Fitting an antibody Fv to an L,D-transpeptidase-like protein

A tryptophan on a short helix, flanked by loops, marks this site on an L,D-transpeptidase-like protein from Propionibacteriales. Each outcome and contact below reflects how a structure prediction model sees the interface, and none comes from an experiment.

Target: MASTAKRCDVRPVPAGTGGGRRIVISQGQNWVWLIDARGKVVRQAGIIDNPRYLKPGTYRSGAKCGRAAKIRKNTDGASLYLNNFVRFAPCGIGFHQIPTYKRGGAQIHADWLLGTNAKASHGCIRVSKAMSSYIWSFTTTGTRVVVIR

Starting Fv: VH: DVQLQESGPSLVKPSQTLSLTCSVTGDSITGHVISWIRKFPGNRLEYMGFVSSNGRIFYNPSLKSRISITRDTSKNQYYLDLNSVTTEDTATYYCANALEGYWGQGTLVTVSA VL: DIVLTQSPATLSVTPGNSVSLSCRASQSVKSFLHWYQQKSHESPRLLIKYASHRDSGIPSRFSGSGSGTDFTLSINSVETEDFGMYFCQQMYKLPPTFGGGTKLEIK

Predicted complex (target, then binder):
Amino acid sequence: MASTAKRCDVRPVPAGTGGGRRIVISQGQNWVWLIDARGKVVRQAGIIDNPRYLKPGTYRSGAKCGRAAKIRKNTDGASLYLNNFVRFAPCGIGFHQIPTYKRGGAQIHADWLLGTNAKASHGCIRVSKAMSSYIWSFTTTGTRVVVIR
Amino acid sequence: DVQLQESGPSLVKPSQTLSLTCSVTGDSITGHVISWIRKFPGNRLEYMGFVSSNGRIFYNPSLKSRISITRDTSKNQYYLDLNSVTTEDTATYYCANALEGYWGQGTLVTVSA
Amino acid sequence: DIVLTQSPATLSVTPGNSVSLSCRASQSVKSFLHWYQQKSHESPRLLIKYASHRDSGIPSRFSGSGSGTDFTLSINSVETEDFGMYFCQQMYKLPPTFGGGTKLEIK
Repeated sequence: MASTAKRCDVRPVPAGTGGGRRIVISQGQNWVWLIDARGKVVRQAGIIDNPRYLKPGTYRSGAKCGRAAKIRKNTDGASLYLNNFVRFAPCGIGFHQIPTYKRGGAQIHADWLLGTNAKASHGCIRVSKAMSSYIWSFTTTGTRVVVIR
Repeated sequence: DVQLQESGPSLVKPSQTLSLTCSVTGDSITGHVISWIRKFPGNRLEYMGFVSSNGRIFYNPSLKSRISITRDTSKNQYYLDLNSVTTEDTATYYCANALEGYWGQGTLVTVSA
Repeated sequence: DIVLTQSPATLSVTPGNSVSLSCRASQSVKSFLHWYQQKSHESPRLLIKYASHRDSGIPSRFSGSGSGTDFTLSINSVETEDFGMYFCQQMYKLPPTFGGGTKLEIK
């Protein structure tokens, strides 16, 4: 039931995250907001993160440590693709779609786990395929990413 | 590895609340989604709901007015309450980390006068 | 809810022979389809996750295939310990649902 479920999943932007165009991540809510220059939330959704590897703070998307800002078909170097990777924290931390197996192409878990913080294995931010495309289009060099608890 | 164990009464009277505990031990998944699943006589399985360690909850709509799933993260325990039970709630109840495929042993709960 | 229909309901086999078990979904579950084994008086045991990926420690005689709505669990050269119930489960949409099961029994 898309319309009913959608209303339950709309959350206000947390206080104290600044103003204007930015991405906000709440680690406590396992949630992300994309906010335009007028302060309007243009997208929001559940995420999976790992607070052990990413500390609260203000980060800026872009290349880090000599590594590319964006990678369409990133990999863990083994069996997984990390598609639509968008880097925002040193050196390897960024947003990406839920990883997919290189063999067969299946996501390693279903979308409904986003928001639960299950199966986090490192510091990157897992998002749905759709949200990963929105973040890719939303970010430019220097886009603020505000991480709070 | 991770182990799950259900505990609670094996007999509950109709109209009462069925209350079960899932104790999770062993290391060390940094996050959990603990599911409650029951198996009726006749081998039908029903997914009842889940709670994650960060507090997100889902209840199967078929049970939504009767079910409550809660947790105590300091004890690493997860709780199922099912209100207003009838004999049709007689089943073996499992807790599971369904993402990793770990299930508890199950506990048979009989609802009988 | 997504309905999973397993067939056959019962499958009798002589040890050493191979079998295939079917699970059909009422709508696409993509590859979010898992297979469980449950022997008498035991908890379900995950065999195959995400349609085709064997869980750790599962013998290679078990394999899974399919996507979308039609899925198959294959057991090559059935062993005596394989007899029991087999369930498919979808975890693509909430609520997750299970098939009615296939009983694998000795012929």

Numbering runs sequentially along each chain. Binder residues are marked heavy or light; all others belong to the target. At the start, heavy Phe50 and light Met91 and Leu94 surround that tryptophan, Trp112. Heavy CDR2 follows the loop from Leu114 to Asn117, while light CDR1 and CDR2 cover Tyr101 and Gln107 to Ala110. Each step edits the template, the best design so far.

1. Problem: What follows from heavy Val33→Tyr and light Tyr92→Leu/Leu94→Glu/Pro96→Ala? Solution: A large predicted loss, with no reliable placement of the Fv. Heavy Val33 rests against Thr116 in the template, and light Leu94 against Trp112. Bulk at the first or charge at the second may be unwelcome, but the edits cannot be separated.

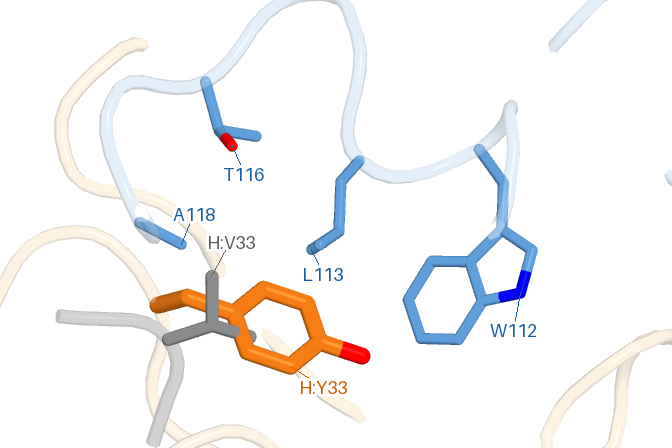
Heavy Val33→Tyr near Leu113 and Thr116, with the old side chain gray, the new one orange and the target blue. The close-ups each come from a single predicted structure, whose polar contacts are dashed; the text goes by what most predictions agree on, which may be fewer bonds.

2. Problem: How does heavy Arg56→Gln with light Phe32→Trp/His53→Trp/Met91→Glu fare? Solution: The variant is far less likely to bind, by the model, which finds no dependable arrangement. The edits replace heavy Arg56, a hydrogen-bond donor to the Leu114 backbone, enlarge the rings facing His109 and Tyr101, and put a charge where methionine meets Trp112. Any could contribute.

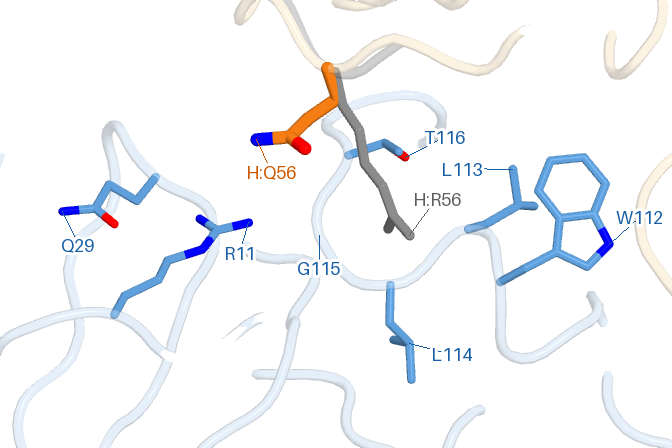
Heavy Arg56→Gln beside Leu114, Gly115 and Thr116.

3. Problem: What about heavy Val33→Ser/Leu99→Trp and light Phe32→His/Met91→Trp? Solution: These are predicted to be strongly deleterious, and the docking becomes uncertain. Heavy Leu99 and light Met91 meet Leu113 and Trp112 respectively, so tryptophans may crowd the helix. The other edits make nonpolar contact residues polar.

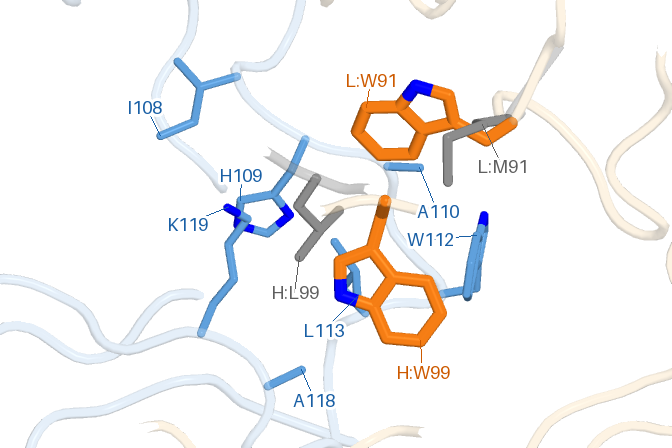
Heavy Leu99→Trp and light Met91→Trp around Trp112, Leu113 and Lys119.

4. Problem: What do heavy Ile29→Asp/Thr30→Ser/Ser53→Thr and light Met91→Ala do? Solution: The modelled interface improves, and this becomes the template. From previously idle positions, heavy Asp29 forms a salt bridge with Arg52, heavy Ser30 grazes Lys119, and heavy Thr53 hydrogen-bonds to Asn117. Light Ala91 gives up methionine's side-chain contact with Trp112 but keeps the backbone hydrogen bond. Light Pro96 now meets that ring and heavy Val33 reaches Leu113, suggesting closer seating, though no single edit can be credited.

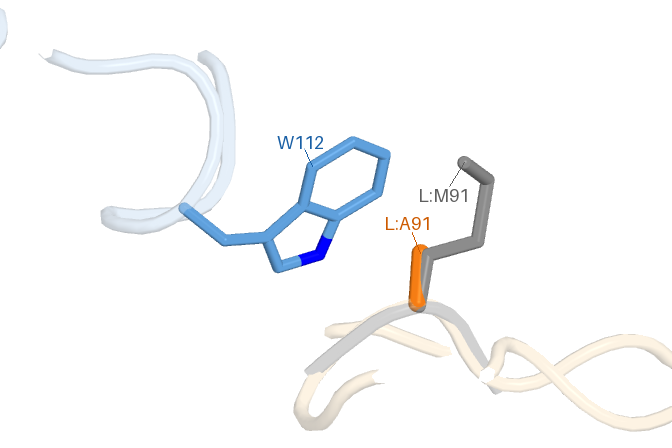
Light Met91→Ala next to Trp112.

5. Problem: Where do heavy Asp29→Tyr/Phe50→Leu/Ser52→Thr and light Ser31→Asp lead? Solution: To a large predicted loss, without a trustworthy complex. The acid that pairs with Arg52 disappears, as does the heavy Phe50 ring against Trp112 and Thr116. Branching at heavy 52 might also crowd Thr116.

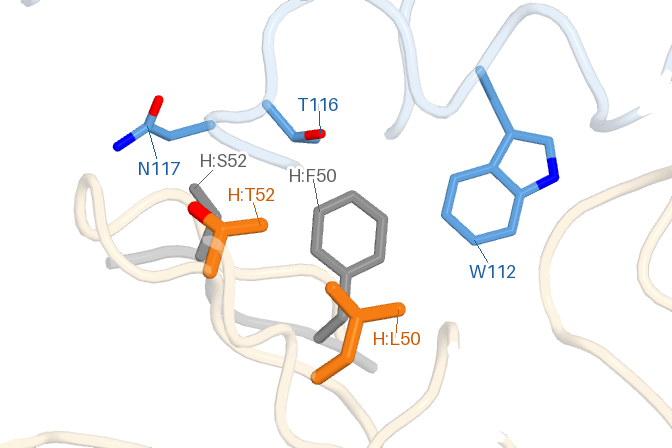
Heavy Phe50→Leu/Ser52→Thr with Trp112, Thr116 and Asn117.

6. Problem: What is the effect of heavy Gly31→Arg/Ser52→Leu and light Lys49→Glu/Tyr50→Met? Solution: The Fv is predicted to bind much more weakly. Heavy Arg31 gains a hydrogen bond to the Ala120 backbone and light Glu49 a salt bridge with Lys119, while light Met50 lacks tyrosine's bond to the Ile108 backbone. Heavy Leu52 still meets Thr116, but heavy Asn54 no longer does, and heavy Thr53 loses its backbone bond to Asn117. The new polar pairs apparently cannot offset a disturbed CDR2.

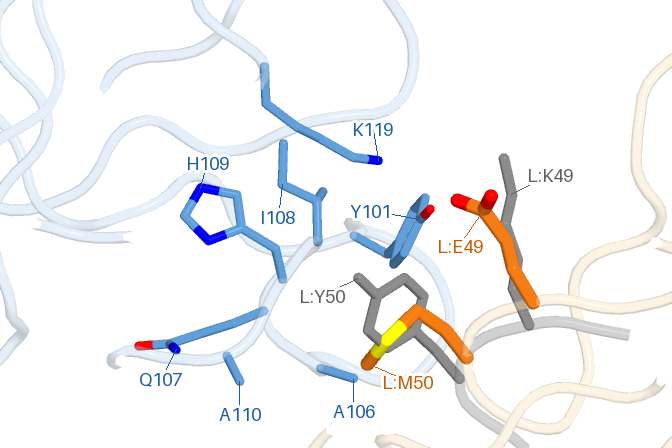
Light Tyr50→Met/Lys49→Glu near Tyr101, Ile108 and Lys119.

7. Problem: What comes of heavy His32→Glu/Leu99→Pro and light Tyr92→Leu/Pro96→Ala? Solution: A predicted gain, so all are carried forward. Heavy Glu32 lies against Asn117, which histidine only brushed. Heavy Pro99 keeps leucine's contacts with His109 and Leu113 but not Ala118. Heavy Ser52 gains a hydrogen bond to the Asn117 backbone as heavy Asn54 loses its backbone bond to that residue. Light Leu92 stays peripheral, and light Ala96 withdraws from Trp112. Both light edits also appeared in step 1, so a losing group need not condemn each member.

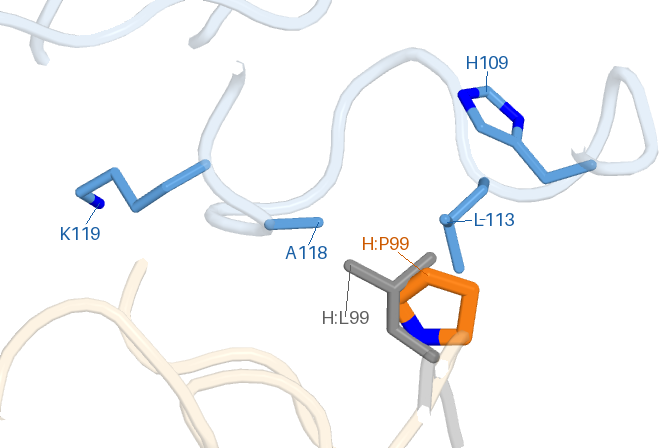
Heavy Leu99→Pro beside His109 and Leu113.

8. Problem: What does heavy Glu32→Tyr do alone? Solution: It is predicted to be deleterious, and glutamate stays. Tyrosine only skims Asn117, and heavy Ser52 and Thr53 lose their hydrogen bonds to it, although heavy Arg56 gains one to the Gly115 backbone. A flexible polar chain probably fits here better than a ring, consistent with histidine's similarly faint contact.

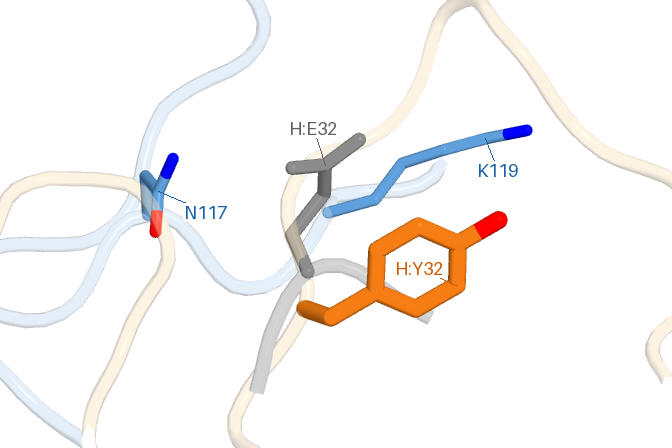
Heavy Glu32→Tyr near Asn117 and Lys119.

9. Problem: And light Tyr50→Leu alone? Solution: It is predicted to be beneficial and joins the template. Leucine keeps the contacts with Tyr101 and Ile108, while giving up His109 and the hydrogen bond to the Ile108 backbone. A compact hydrophobe may suit this nonpolar pair, though the contacts do not fully explain the gain. Methionine made the same contacts in step 6, where other edits obscured its effect.

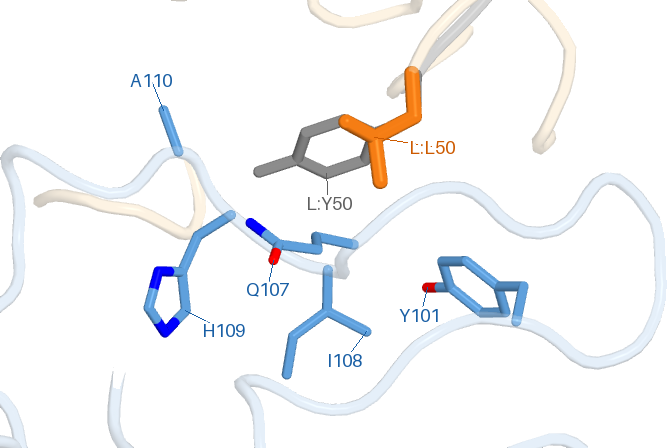
Light Tyr50→Leu with Tyr101, Ile108 and His109.

10. Problem: How do heavy Asn54→Ser and light Phe32→His/Ala91→Lys/Leu94→Thr perform? Solution: The modelled interface deteriorates sharply, and the Fv sits differently. Heavy Ser54 keeps the bond to the Gly115 backbone but, perhaps too short, loses the one to Asn30 and the contacts with Thr116 and Asn117. Light His32 lets go of Gln107. Light Lys91 and Thr94 still engage Trp112, but bring charge and polarity to a largely nonpolar ring.

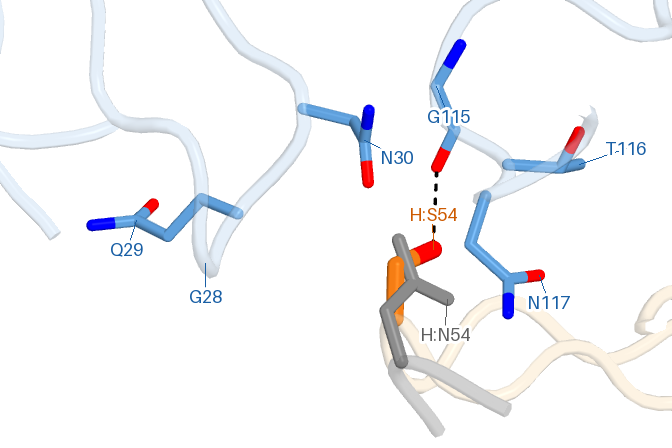
Heavy Asn54→Ser among Asn30, Gly115, Thr116 and Asn117.

11. Problem: What happens with heavy Asp29→Leu and light Phe32→Arg/His53→Leu/Leu92→Met? Solution: Binding is much less likely, by the model. Heavy Leu29 abandons Lys119, aspartate's partner in this template. Light Arg32 hydrogen-bonds to the Gln107 and His109 backbones, while light Leu53 and Met92 keep their predecessors' contacts. However, light Leu50 leaves Ile108, heavy Phe50 leaves Thr116, and heavy Ser52 loses its bond to Asn117, which may outweigh the additions.

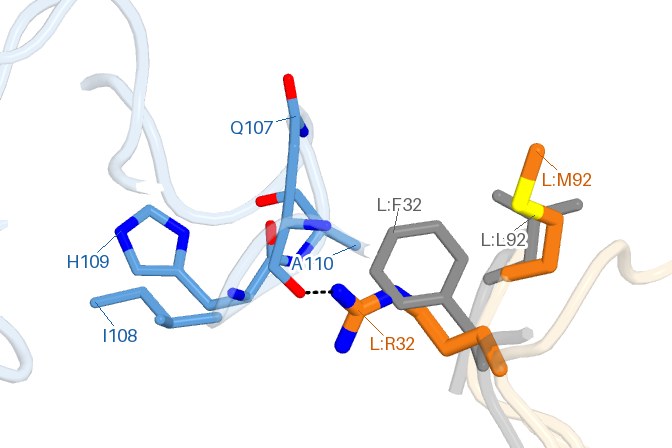
Light Phe32→Arg/Leu92→Met along Gln107, His109 and Ala110.

12. Problem: What results from heavy Asn54→Arg/Arg56→Phe and light Leu92→Asp/Leu94→Pro? Solution: The variant is predicted to bind far more weakly, in an altered position. The light edits preserve their contacts, and heavy Phe56 removes a positive charge near Arg11. Yet the hydrogen bonds from heavy 54 and 56 to Asn30, Gly115 and Leu114 all vanish, and they plausibly help align the loop.

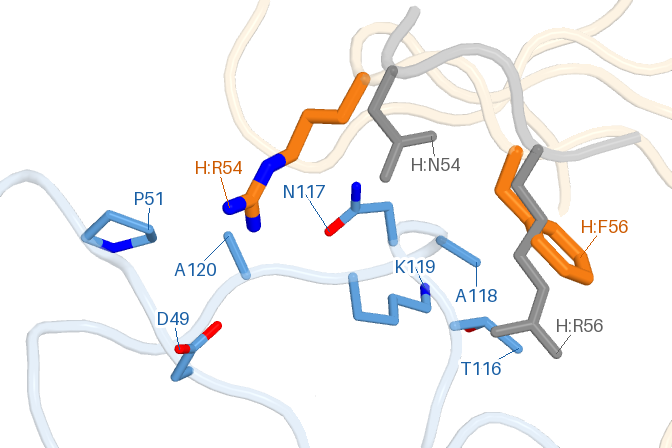
Heavy Asn54→Arg/Arg56→Phe near Thr116 and Asn117, with the template laid onto the variant's pose.

13. Problem: What do heavy Phe50→Leu/Ser52→Val and light Ser31→Lys/Ala91→Tyr bring? Solution: A large predicted loss, with the Fv displaced. Heavy Leu50 keeps Trp112 but loses Thr116. Heavy Val52 has no hydroxyl for the Asn117 backbone, and heavy Thr53 loses its bond to Asn117 too. Light Lys31 finds no steady partner, and light Tyr91 adds bulk with only the existing backbone bond to Trp112 to show for it.

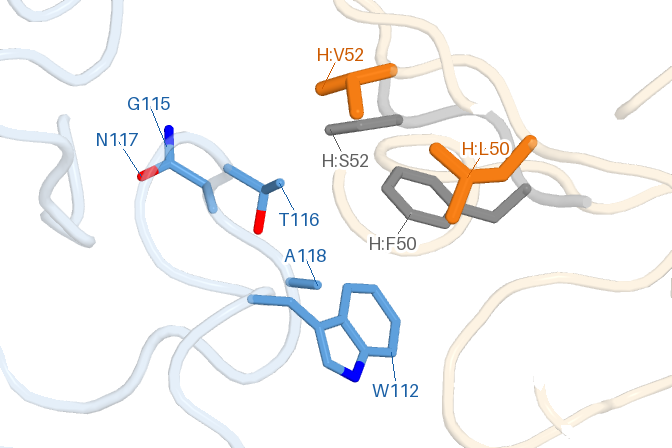
Heavy Ser52→Val/Phe50→Leu facing Trp112, Thr116 and Asn117.

14. Problem: How do heavy Arg56→Asn/Phe58→Val and light Phe32→Ile/His53→Asn turn out? Solution: They are predicted to be highly deleterious, leaving the binding mode unresolved. Asparagine at heavy 56 may fall short of the Leu114 backbone, and the light chain loses the rings facing His109 and Tyr101. Heavy Phe58 has no steady target contact, so its part is unclear.

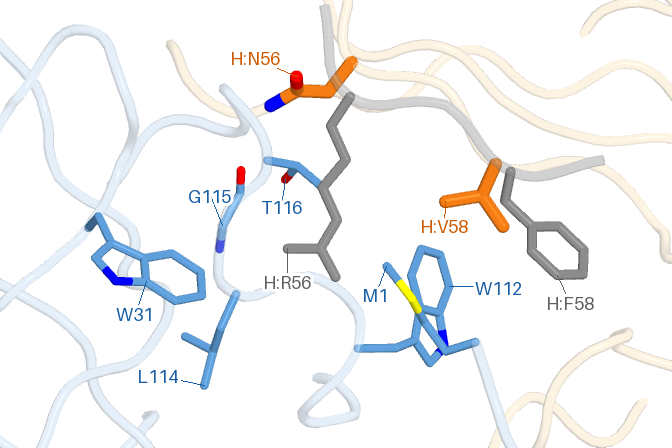
Heavy Arg56→Asn/Phe58→Val near Trp112, Leu114 and Thr116, with the variant laid onto the template's pose.

The best design is the template from step 9, which combines the edits of steps 4, 7 and 9. Its modelled interface is confident, and it is predicted to be far more likely to bind than the starting Fv.

Final Fv: VH: DVQLQESGPSLVKPSQTLSLTCSVTGDSDSGEVISWIRKFPGNRLEYMGFVSTNGRIFYNPSLKSRISITRDTSKNQYYLDLNSVTTEDTATYYCANAPEGYWGQGTLVTVSA VL: DIVLTQSPATLSVTPGNSVSLSCRASQSVKSFLHWYQQKSHESPRLLIKLASHRDSGIPSRFSGSGSGTDFTLSINSVETEDFGMYFCQQALKLPATFGGGTKLEIK

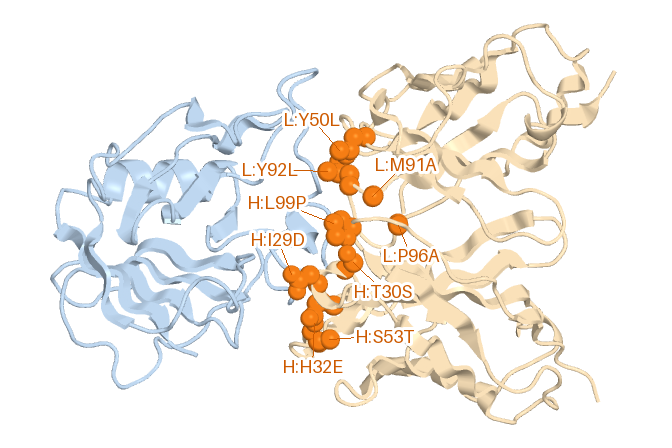
The final complex, with the target pale blue, the binder pale orange and side chains that differ from the start as orange spheres.

What does this target want? Around Trp112 and Leu113, the predictions favor nonpolar residues: phenylalanine at heavy 50, valine at heavy 33, proline at heavy 99, leucine at light 94, and alanine at light 91, whose backbone supplies the hydrogen bond. Along Leu114 to Asn117 they favor hydrogen bonding from heavy Ser52, Thr53, Asn54 and Arg56, with heavy Glu32 against Asn117 and heavy Asp29 near Lys119. Across Tyr101 and Gln107 to Ala110, they favor light Phe32, Leu50 and His53.

The predictions argue against added bulk or charge beside the helix, tyrosine at heavy 32, and trading heavy CDR2's hydrogen bonds for new contacts at the rim. Only the preferences for heavy Glu32 and light Leu50 over tyrosine rest on isolated edits; the others are inferred from groups.